# Reading a minibinder interface on a Bacteroidales HAD hydrolase

The starting design was a 68-residue minibinder that laid its second and third helices against a family IA HAD hydrolase from Bacteroidales.

Target sequence: MDNNQPIAALFDLDGVIVDTESQYTLFWRRQGEAYRPDMPHFEQRIKGMTLTQILEFFADQPGIPERIQEELNQFETRMDYTYIPGATDFIRALRTQDIRTAVVTSSNTKKMENVYRAHPEFTSLFDRIFTAEDFQHSKPDPDCYLLGARVFGTVPERCFVFEDSFNGLLAGRRAGMTVIGLSTTNPEAAIRNLADVVIPDFTGFSVEKMHALIRQ

Starting binder: MRSKLSPEERKEGAELYKNFRKYGKSKGKDLDEMSYNEIMSLFMKYMDENADDSMDMIELMVEFLNSL

Structure prediction before any mutation:
């Protein structure tokens, strides 16, 4: 019997597995045009903010934060959840090599229903899917990634985190894990010091390249 | 959400943010008009130009910004 603890690959969802950033940018541009026309380029101003932070821009307009939330929920039912190039092939390669795979997302279970509808095979790609309801603390707290290690019965040194955001990259580093950054949301130069490697997508990446990050 | 920063760390974060704001002004940037991602991108450049890539300072800035 193999006495080694399992290796785990822990993936953020948006901007890592699914290419959703441009669609959210479009959504928020429309909200800015409708409700904050005094703020040109609203969708650029709110990049990287939490939903709670974004909705504060509308707090002085009664009923508007609630309307935006409802419109966001409906938008998410119609979004295109196209996979980041090479993502599904890479994840299947991990599973073929008996590497544990999980999603670690700040999305809630309601949003995940839309992902499952768009991709009926999605749950077969992962051993576990952890959503916002599973965590006590948001990224950049390492809680969410440390939960992944505990559930798989492994240690941070055998875990790999795939992230695109400053808060997510920092969460992975604070967990003591190997961090692969994706330059899907932020340019490589902005995030390179927060990751062990930065890739634009998975088409040039492999399980061998992933293992090579910890050989030293 | 309450800040995870001790009073001393919050003071250090405020000083770091003050110095970072001066750097931003020297580059024609107003932090108050920038997104979180824009602020963090500029901050990483600031740290790189000062030859100070300490994770402690990066973590302090992230925690300080999240406490605002």
């Amino acid at each position: 019997m193999d006495n080694n603890q399992p290796i785990a690959a822990l993936f953020d969802l948006d901007g890592v597995i699914v290419d959703t950033e441009s669609q959210y940018t479009l959504f928020w541009r429309r909200q800015g045009e409708a409700y904050r026309p005094d703020m040109p380029h609203f969708e650029q101003r709110i990049k990287g903010m939490t939903l709670t932070q974004i909705l504060e821009f509308f707090a002085d307009q009664p009923g508007i934060p609630e309307r935006i939330q409802e419109e966001l929920n409906q938008f998410e039912t119609r979004m295109d959840y196209t996979y980041i190039p090479g993502a599904t092939d890479f994840i299947r390669a991990l599973r073929t090599q008996d590497i544990r795979t999980a999603v670690v997302t700040s999305s809630n279970t309601k949003k995940m229903e839309n992902v499952y509808r768009a991709h009926p095979e999605f749950t077969s790609l992962f051993d576990r899917i952890f959503t916002a309801e599973d965590f006590q603390h948001s990224k950049p707290d390492p809680d969410c990634y440390l939960l992944g290690a505990r559930v798989f019965g492994t240690v941070p040194e055998r875990c790999f985190v795939f992230e695109d955001s400053f808060n997510g990259l920092l969460a992975g580093r604070r967990a003591g894990m190997t961090v692969i950054g994706l330059s899907t949301t932020n340019p490589e130069a902005a995030i390179r010091n927060l990751a062990d490697v930065v890739i634009p997508d998975f088409t040039g990446f492999s399980v061998e390249k992933m293992h090579a990050l910890i050989r030293q | 959400m309450r800040s995870k920063l001790s009073p001393e760390e919050r003071k250090e974060g405020a000083e770091l943010y003050k110095n970072f704001r001066k750097y931003g002004k020297s580059k024609g940037k107003d932090l108050d008009e920038m997104s979180y991602n824009e602020i963090m991108s500029l901050f990483m450049k600031y740290m790189d130009e000062n030859a100070d890539d300490s994770m402690d300072m990066i973590e302090l800035m992230v925690e300080f910004l999240n406490s605002l």

Binder helix 2 placed Tyr36, Asn37, Met40 and Met44 against target Asn167, Lys47, Phe166 and Leu194, respectively. Helix 3 covered target Pro140, Leu170, Arg173 and Leu194, and its Glu63 formed a salt bridge with target Arg174. From the binder's loops, Glu33 and Ser35 met target Arg45, while Lys4 paired with target Asp141.

All structures, and all verdicts on whether binding rose, fell or held, were computed rather than measured. At each step, a script made substitutions in the incumbent, the best design up to that point.

## Helix 2 and the neighbouring face of helix 3

Step 1 was p.Glu33Asp/p.Tyr36Phe, and the short version was better predicted binding, making this the incumbent. Binder Tyr36 had packed against target Asn167 and hydrogen-bonded to it. Phe36, lacking the hydroxyl, instead lay against target Gly48 and Phe166 and made a main-chain hydrogen bond with target Lys47. Binder Asp33 only grazed target Arg45, whose hydrogen bond passed to binder Asp32, and binder Glu59 gained a salt bridge with target Arg174. A nonpolar ring plausibly suited its aromatic neighbour, though neither substitution was tested alone.

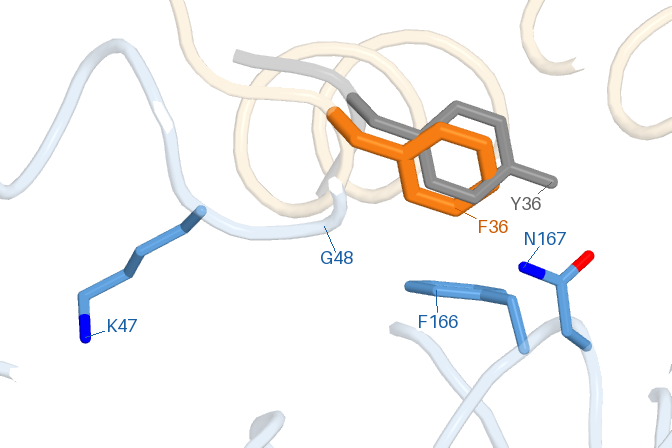
Binder p.Tyr36Phe beside target Lys47, Gly48, Phe166 and Asn167, with the old side chain gray, the new one orange and target residues blue. Dashes in these pictures mark polar contacts in a single prediction; only those that persist from model to model count as bonds in the text.

Step 2, p.Asp32Asn/p.Glu59Arg/p.Glu63Ser, greatly decreased binding according to the structural model. In the incumbent, Asp32 made a backbone hydrogen bond to target Arg45, and both glutamates paired with target Arg174. The variant could not be placed reliably, so its contacts were unknown. Removing both acids and putting a positive charge near that arginine was a plausible cause.

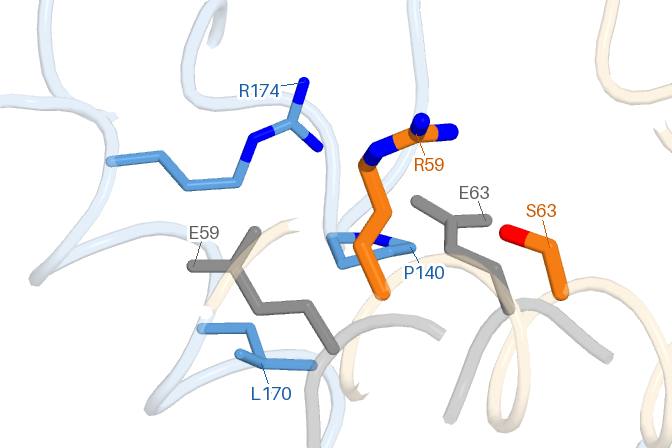
Binder p.Glu59Arg/p.Glu63Ser with target Pro140, Leu170 and Arg174.

Step 3, p.Ser35Leu/p.Met55Ala/p.Val62Asn, seemed to hurt predicted binding badly. Binder Ser35 had hydrogen-bonded to the backbone of target Gln44, Met55 had rested on target Arg173 and Leu194, and Val62 on target Leu170. No dependable pose emerged afterwards. The combination presumably removed a polar anchor and much of helix 3's hydrophobic surface at once.

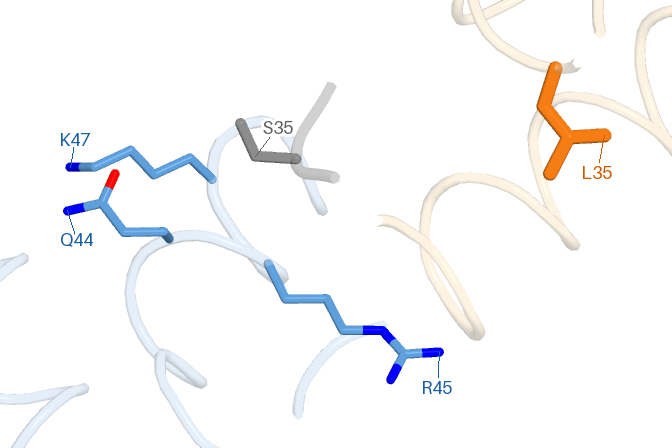
Binder p.Ser35Leu, overlaid on the earlier design's pose, near target Gln44, Arg45 and Lys47.

Step 4 was p.Met40Ser alone: in short, far worse predicted binding. Binder Met40 had lain against target Phe166, and with serine the complex no longer had a well-defined arrangement. Methionine's long, flexible side chain fits well against aromatic rings, and a small polar residue probably could not replace it.

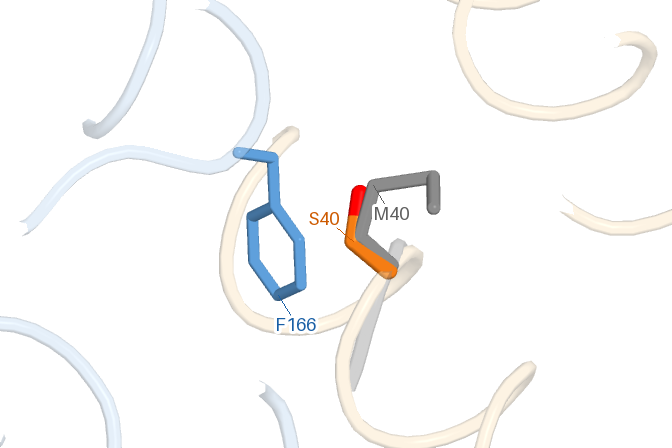
Binder p.Met40Ser opposite target Phe166.

Step 5, p.Glu59Gly/p.Asn66Leu, decreased binding in the model. Binder Gly59 barely reached target Leu170 and Arg174, where glutamate had supplied packing and a salt bridge. Binder position 66 traded a hydrogen bond with target Asn167 for contact with target Pro140. Added packing by binder Ile58 and Val62 apparently did not cover the losses, and glycine may also have loosened the helix.

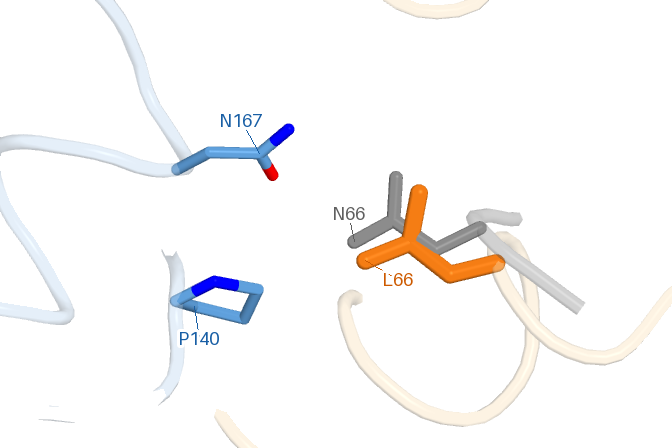
Binder p.Asn66Leu with target Pro140 and Asn167.

## Around target Ala190, Arg192 and Asn193

Step 6, p.Asp48Glu, seemed not to matter for predicted binding, so the step 1 design remained the incumbent. Neither acid at this helix 2 position held a steady contact with the target, consistent with the neutral result.

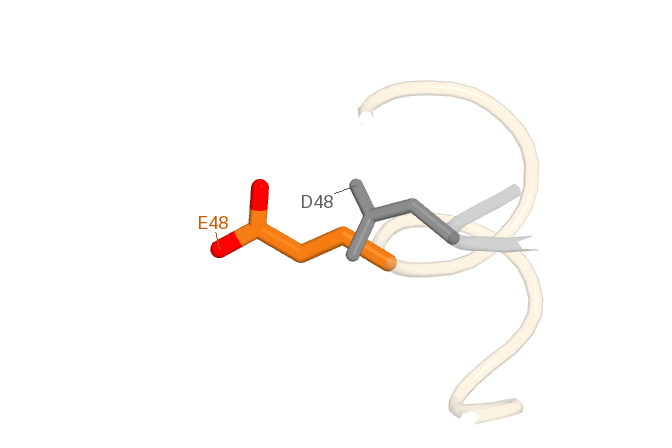
Binder p.Asp48Glu, with no target residue near enough to draw.

Step 7 was p.Ser41Thr/p.Asp48Glu/p.Asp53Val; the upshot was better expected binding, and all three were carried forward. Binder Ser41 had only brushed the surface, whereas Thr41 settled against target Ala190. Binder Val53 met target Asn193, where aspartate had lacked a steady partner, and Glu48 now formed a salt bridge with target Arg192. Since p.Asp48Glu had done little alone, the gain probably required one or both of its companions, whose packing may have brought the glutamate into range.

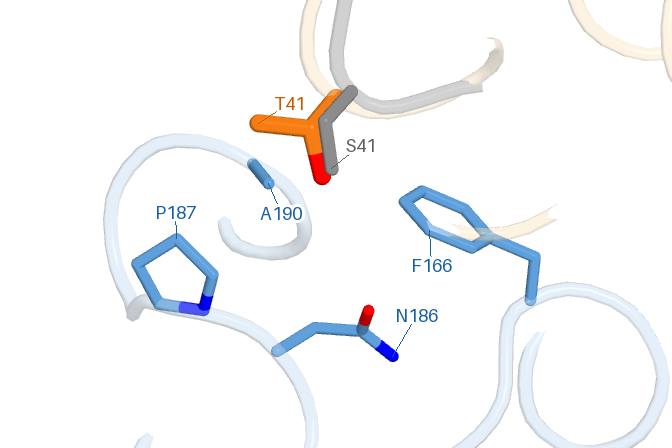
Binder p.Ser41Thr among target Phe166, Asn186, Pro187 and Ala190.

Step 8, p.Met40Phe/p.Met44Arg, sharply reduced modelled binding. Binder Phe40 kept contact with target Phe166 and added Ala190. Binder Met44 had covered target Ala190 and Asn193, while Arg44 lay along target Ala189 and Arg192 and hydrogen-bonded to Asn193. Meanwhile, binder Phe36 left target Phe166, and binder Thr41 and Glu48 lost their newly gained contacts. The ring may have crowded its neighbours, and the arginine may have disturbed the salt bridge. New contacts at a substituted position can come at the expense of those around it.

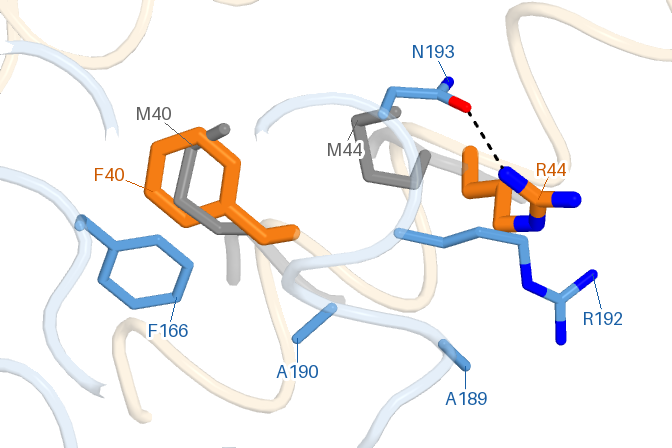
Binder p.Met40Phe/p.Met44Arg with target Phe166, Ala189, Ala190, Arg192 and Asn193.

## Target Phe166, Arg174 and the rim

Step 9, p.Met34Leu/p.Phe36Leu/p.Glu59Thr, appeared to hurt computed binding. Binder position 34 hardly engaged the target before or after, and Leu36 still touched target Phe166. Binder Thr59 retained packing with target Leu170 but had no charge to offer Arg174. That missing salt bridge was a reasonable suspect, although the smaller side chain at 36 and lost contacts at binder Lys4, Ser35 and Thr41 could have contributed.

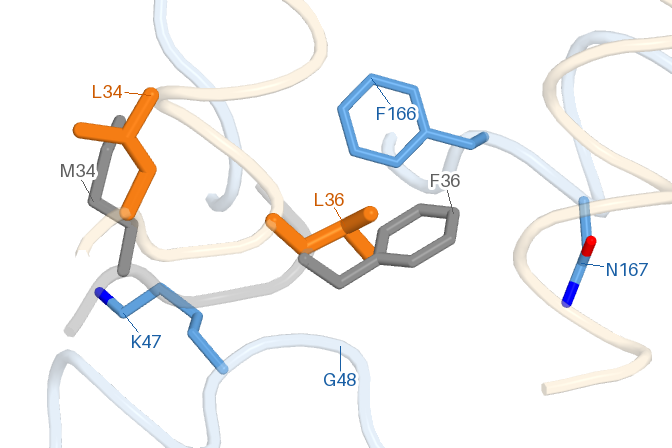
Binder p.Met34Leu/p.Phe36Leu near target Lys47, Gly48, Phe166 and Asn167.

Step 10 was p.Glu59Asp, and the prediction, briefly, was far worse binding. Binder Asp59 kept the salt bridge with target Arg174 but no longer rested on target Leu170, and binder Met44 came off target Ala190. Charge alone therefore looked insufficient. Glutamate's extra methylene probably let one side chain cover the leucine while reaching the arginine, and glutamate is also the better helix former.

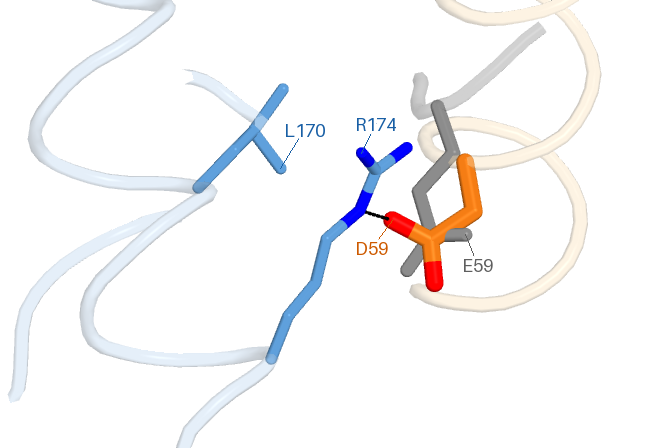
Binder p.Glu59Asp facing target Leu170 and Arg174.

Step 11, p.Lys4Arg, left binding essentially unaffected in the structural model and was not kept. Binder Lys4 had paired with target Asp141, whereas Arg4 found no lasting partner. This suggested that the loop's salt bridge was worth little, as is common for exposed, flexible charge pairs.

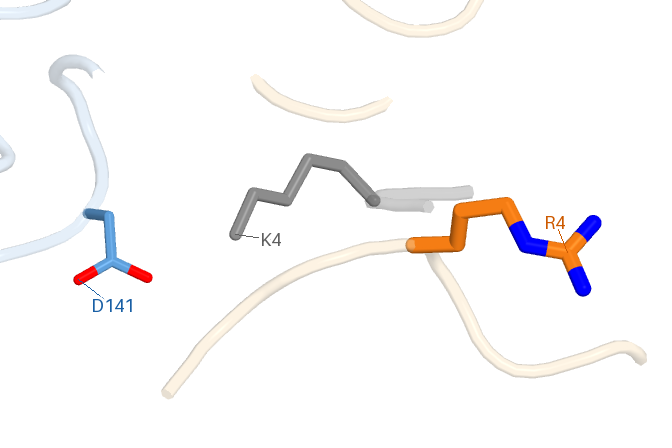
Binder p.Lys4Arg with target Asp141.

Step 12, p.Ser35Asn/p.Phe36Gln/p.Glu59Lys, seemed to weaken predicted binding. Binder Asn35 hydrogen-bonded to the backbone of target Gln44, and Gln36 made hydrogen bonds with target Lys47, Gly48 and Gln53. However, binder position 36 gave up target Phe166, and Lys59, though still against target Leu170, put a like charge beside target Arg174. Binder Met44 also lost its packing. Interface hydrogen bonds largely replace bonds to water, so these may have paid too little to offset the rest.

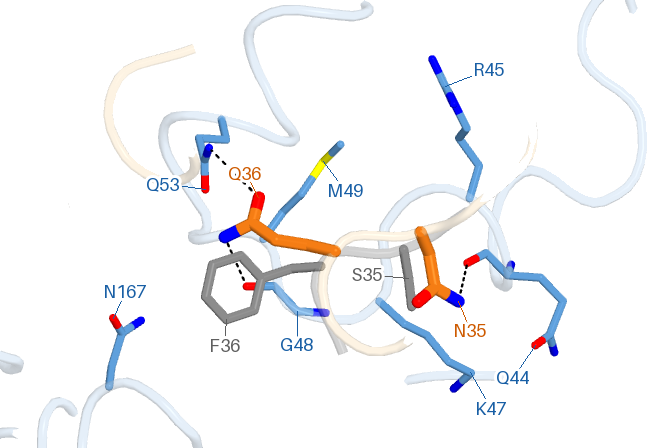
Binder p.Ser35Asn/p.Phe36Gln with target residues including Gln44, Lys47, Gly48 and Gln53.

Step 13 was p.Phe36Trp/p.Glu48Pro/p.Glu63Met, which came down to much worse expected binding; the step 7 design stayed the incumbent. Binder Trp36 kept target Phe166 and also reached target Gly48 and Met49. But binder Pro48 lost the salt bridge to target Arg192, and Met63 exchanged the one to target Arg174 for contact with Leu170. Proline may also have distorted helix 2, so the step said little about tryptophan itself.

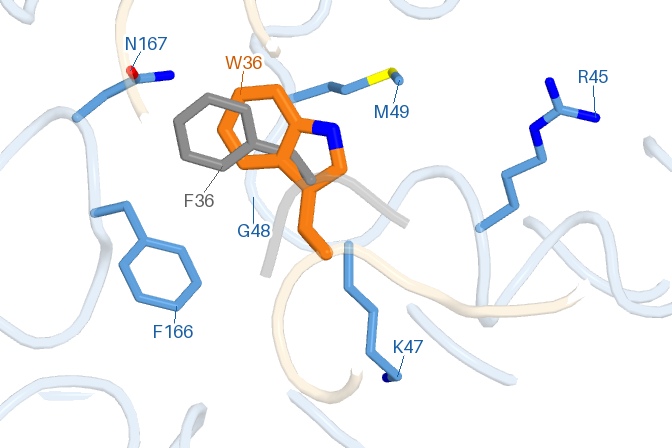
Binder p.Phe36Trp with target residues including Gly48, Met49 and Phe166.

## Target Leu170 and the Lys47 loop

Step 14, p.Val62Ile, increased binding according to the model and became the incumbent. Both binder side chains sat against target Leu170, so the contacts alone did not explain the gain. Isoleucine's additional carbon probably filled the same hydrophobic space more snugly.

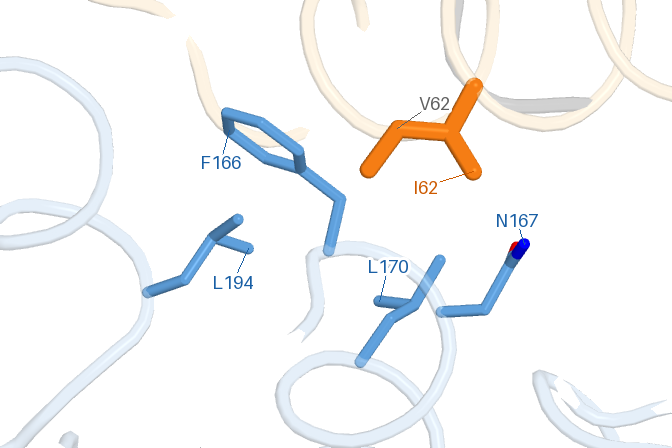
Binder p.Val62Ile, with the old binder overlaid on the new pose, beside target Phe166, Asn167, Leu170 and Leu194.

Step 15, p.Ser35Gly/p.Leu68Gln, seemed to help predicted binding, and both substitutions entered the incumbent. Binder position 35 went from skimming target Gln44 to skimming target Arg45 and Lys47, while position 68 had no stable contact either way. Nearby, binder Asn37 gained packing and a main-chain hydrogen bond with target Lys47. Glycine's backbone freedom may have allowed that approach, but its effect was not isolated.

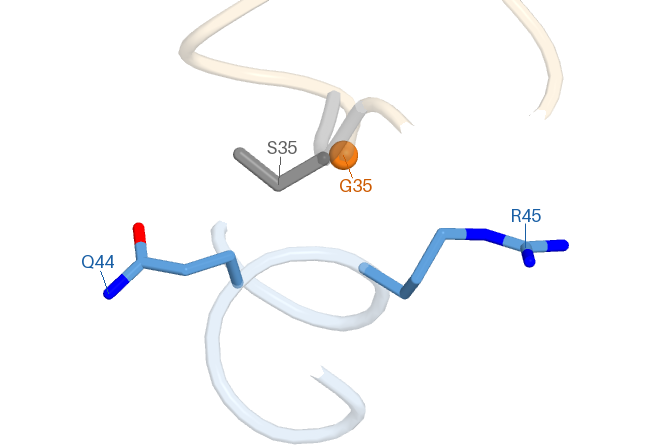
Binder p.Ser35Gly, with the old binder overlaid on the new pose, near target Gln44 and Arg45.

Step 16 was p.Val53Leu/p.Glu59Leu: in brief, far worse computed binding. Binder Leu53 still met target Asn193, although binder Met44 shifted from that residue to target Leu194. Binder Leu59 lay against target Leu170 and Arg174 without a salt bridge. Read alongside step 10, this suggested that position 59 needed packing and negative charge together, with the caveat that position 53 had changed too.

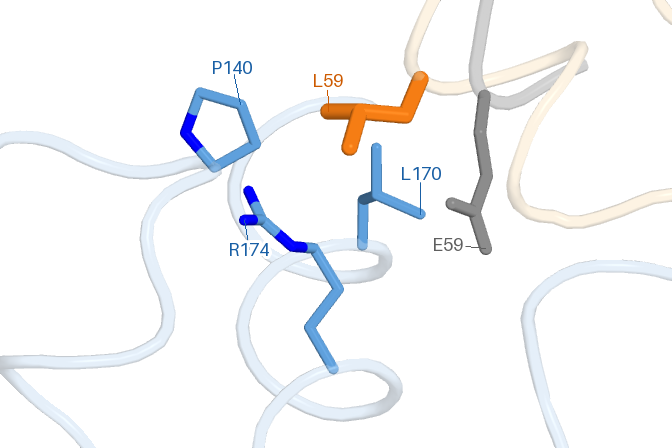
Binder p.Glu59Leu with target Pro140, Leu170 and Arg174.

Step 17, p.Met1Leu/p.Asn37Asp/p.Asn66Asp, strongly decreased modelled binding. Binder position 1 had no steady target contact in either form, and Asp37 preserved the contacts with target Lys47. Binder Asp66, however, lost asparagine's hydrogen bond to target Asn167. That loss, or the cost of partly burying a new charge at binder position 37, could have been responsible.

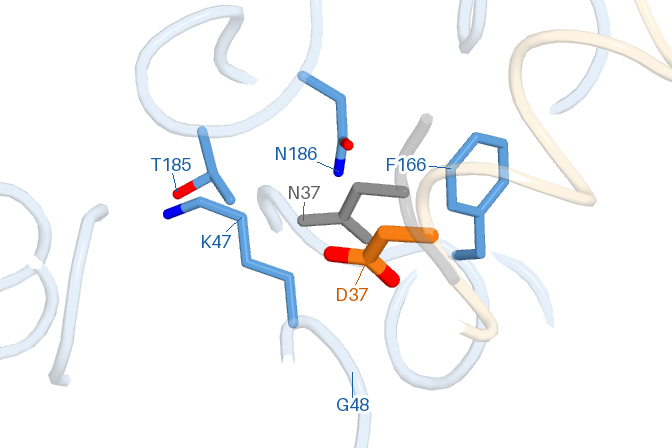
Binder p.Asn37Asp near target Lys47, Gly48, Phe166, Thr185 and Asn186.

## The interface as a whole

The best design overall was the step 15 incumbent, predicted to bind far better than the start. It carried p.Glu33Asp/p.Ser35Gly/p.Tyr36Phe/p.Ser41Thr/p.Asp48Glu/p.Asp53Val/p.Val62Ile/p.Leu68Gln, and its interface was modelled with confidence.

Final binder: MRSKLSPEERKEGAELYKNFRKYGKSKGKDLDDMGFNEIMTLFMKYMEENADVSMDMIELMIEFLNSQ

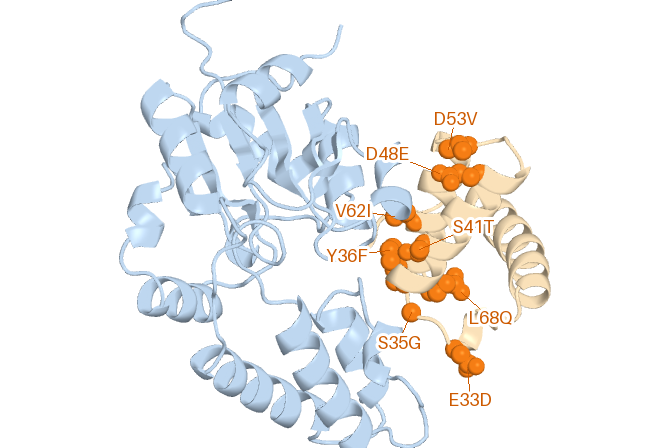
The whole final complex, with the target pale blue, the binder pale orange and side chains that differ from the start as orange spheres.

The predictions favored hydrophobic cover of the right size: binder Phe36 and Met40 on target Phe166, binder Ile62 on target Leu170, and binder Met55 and Ile58 on target Leu194. Binder Thr41, Met44 and Val53 extended that surface over target Ala190 and Asn193. Around it, they favored glutamates facing arginines, with binder Glu59 and Glu63 at target Arg174 and Glu48 at target Arg192. Neutral amides completed the arrangement, binder Asn37 at target Lys47 and Asn66 at target Asn167, along with glycine at binder position 35.

Single substitutions gave the firmest evidence, supporting methionine over serine at binder position 40, glutamate over aspartate at 59, and isoleucine over valine at 62. Every variant that replaced Glu59 was predicted to bind worse. With less certainty, because the changes came in groups, the predictions argued against positive charges near target Arg174 or Arg192, small or polar replacements on helix 3's hydrophobic face, glycine or proline within the contact helices, and acids at binder positions 37 and 66.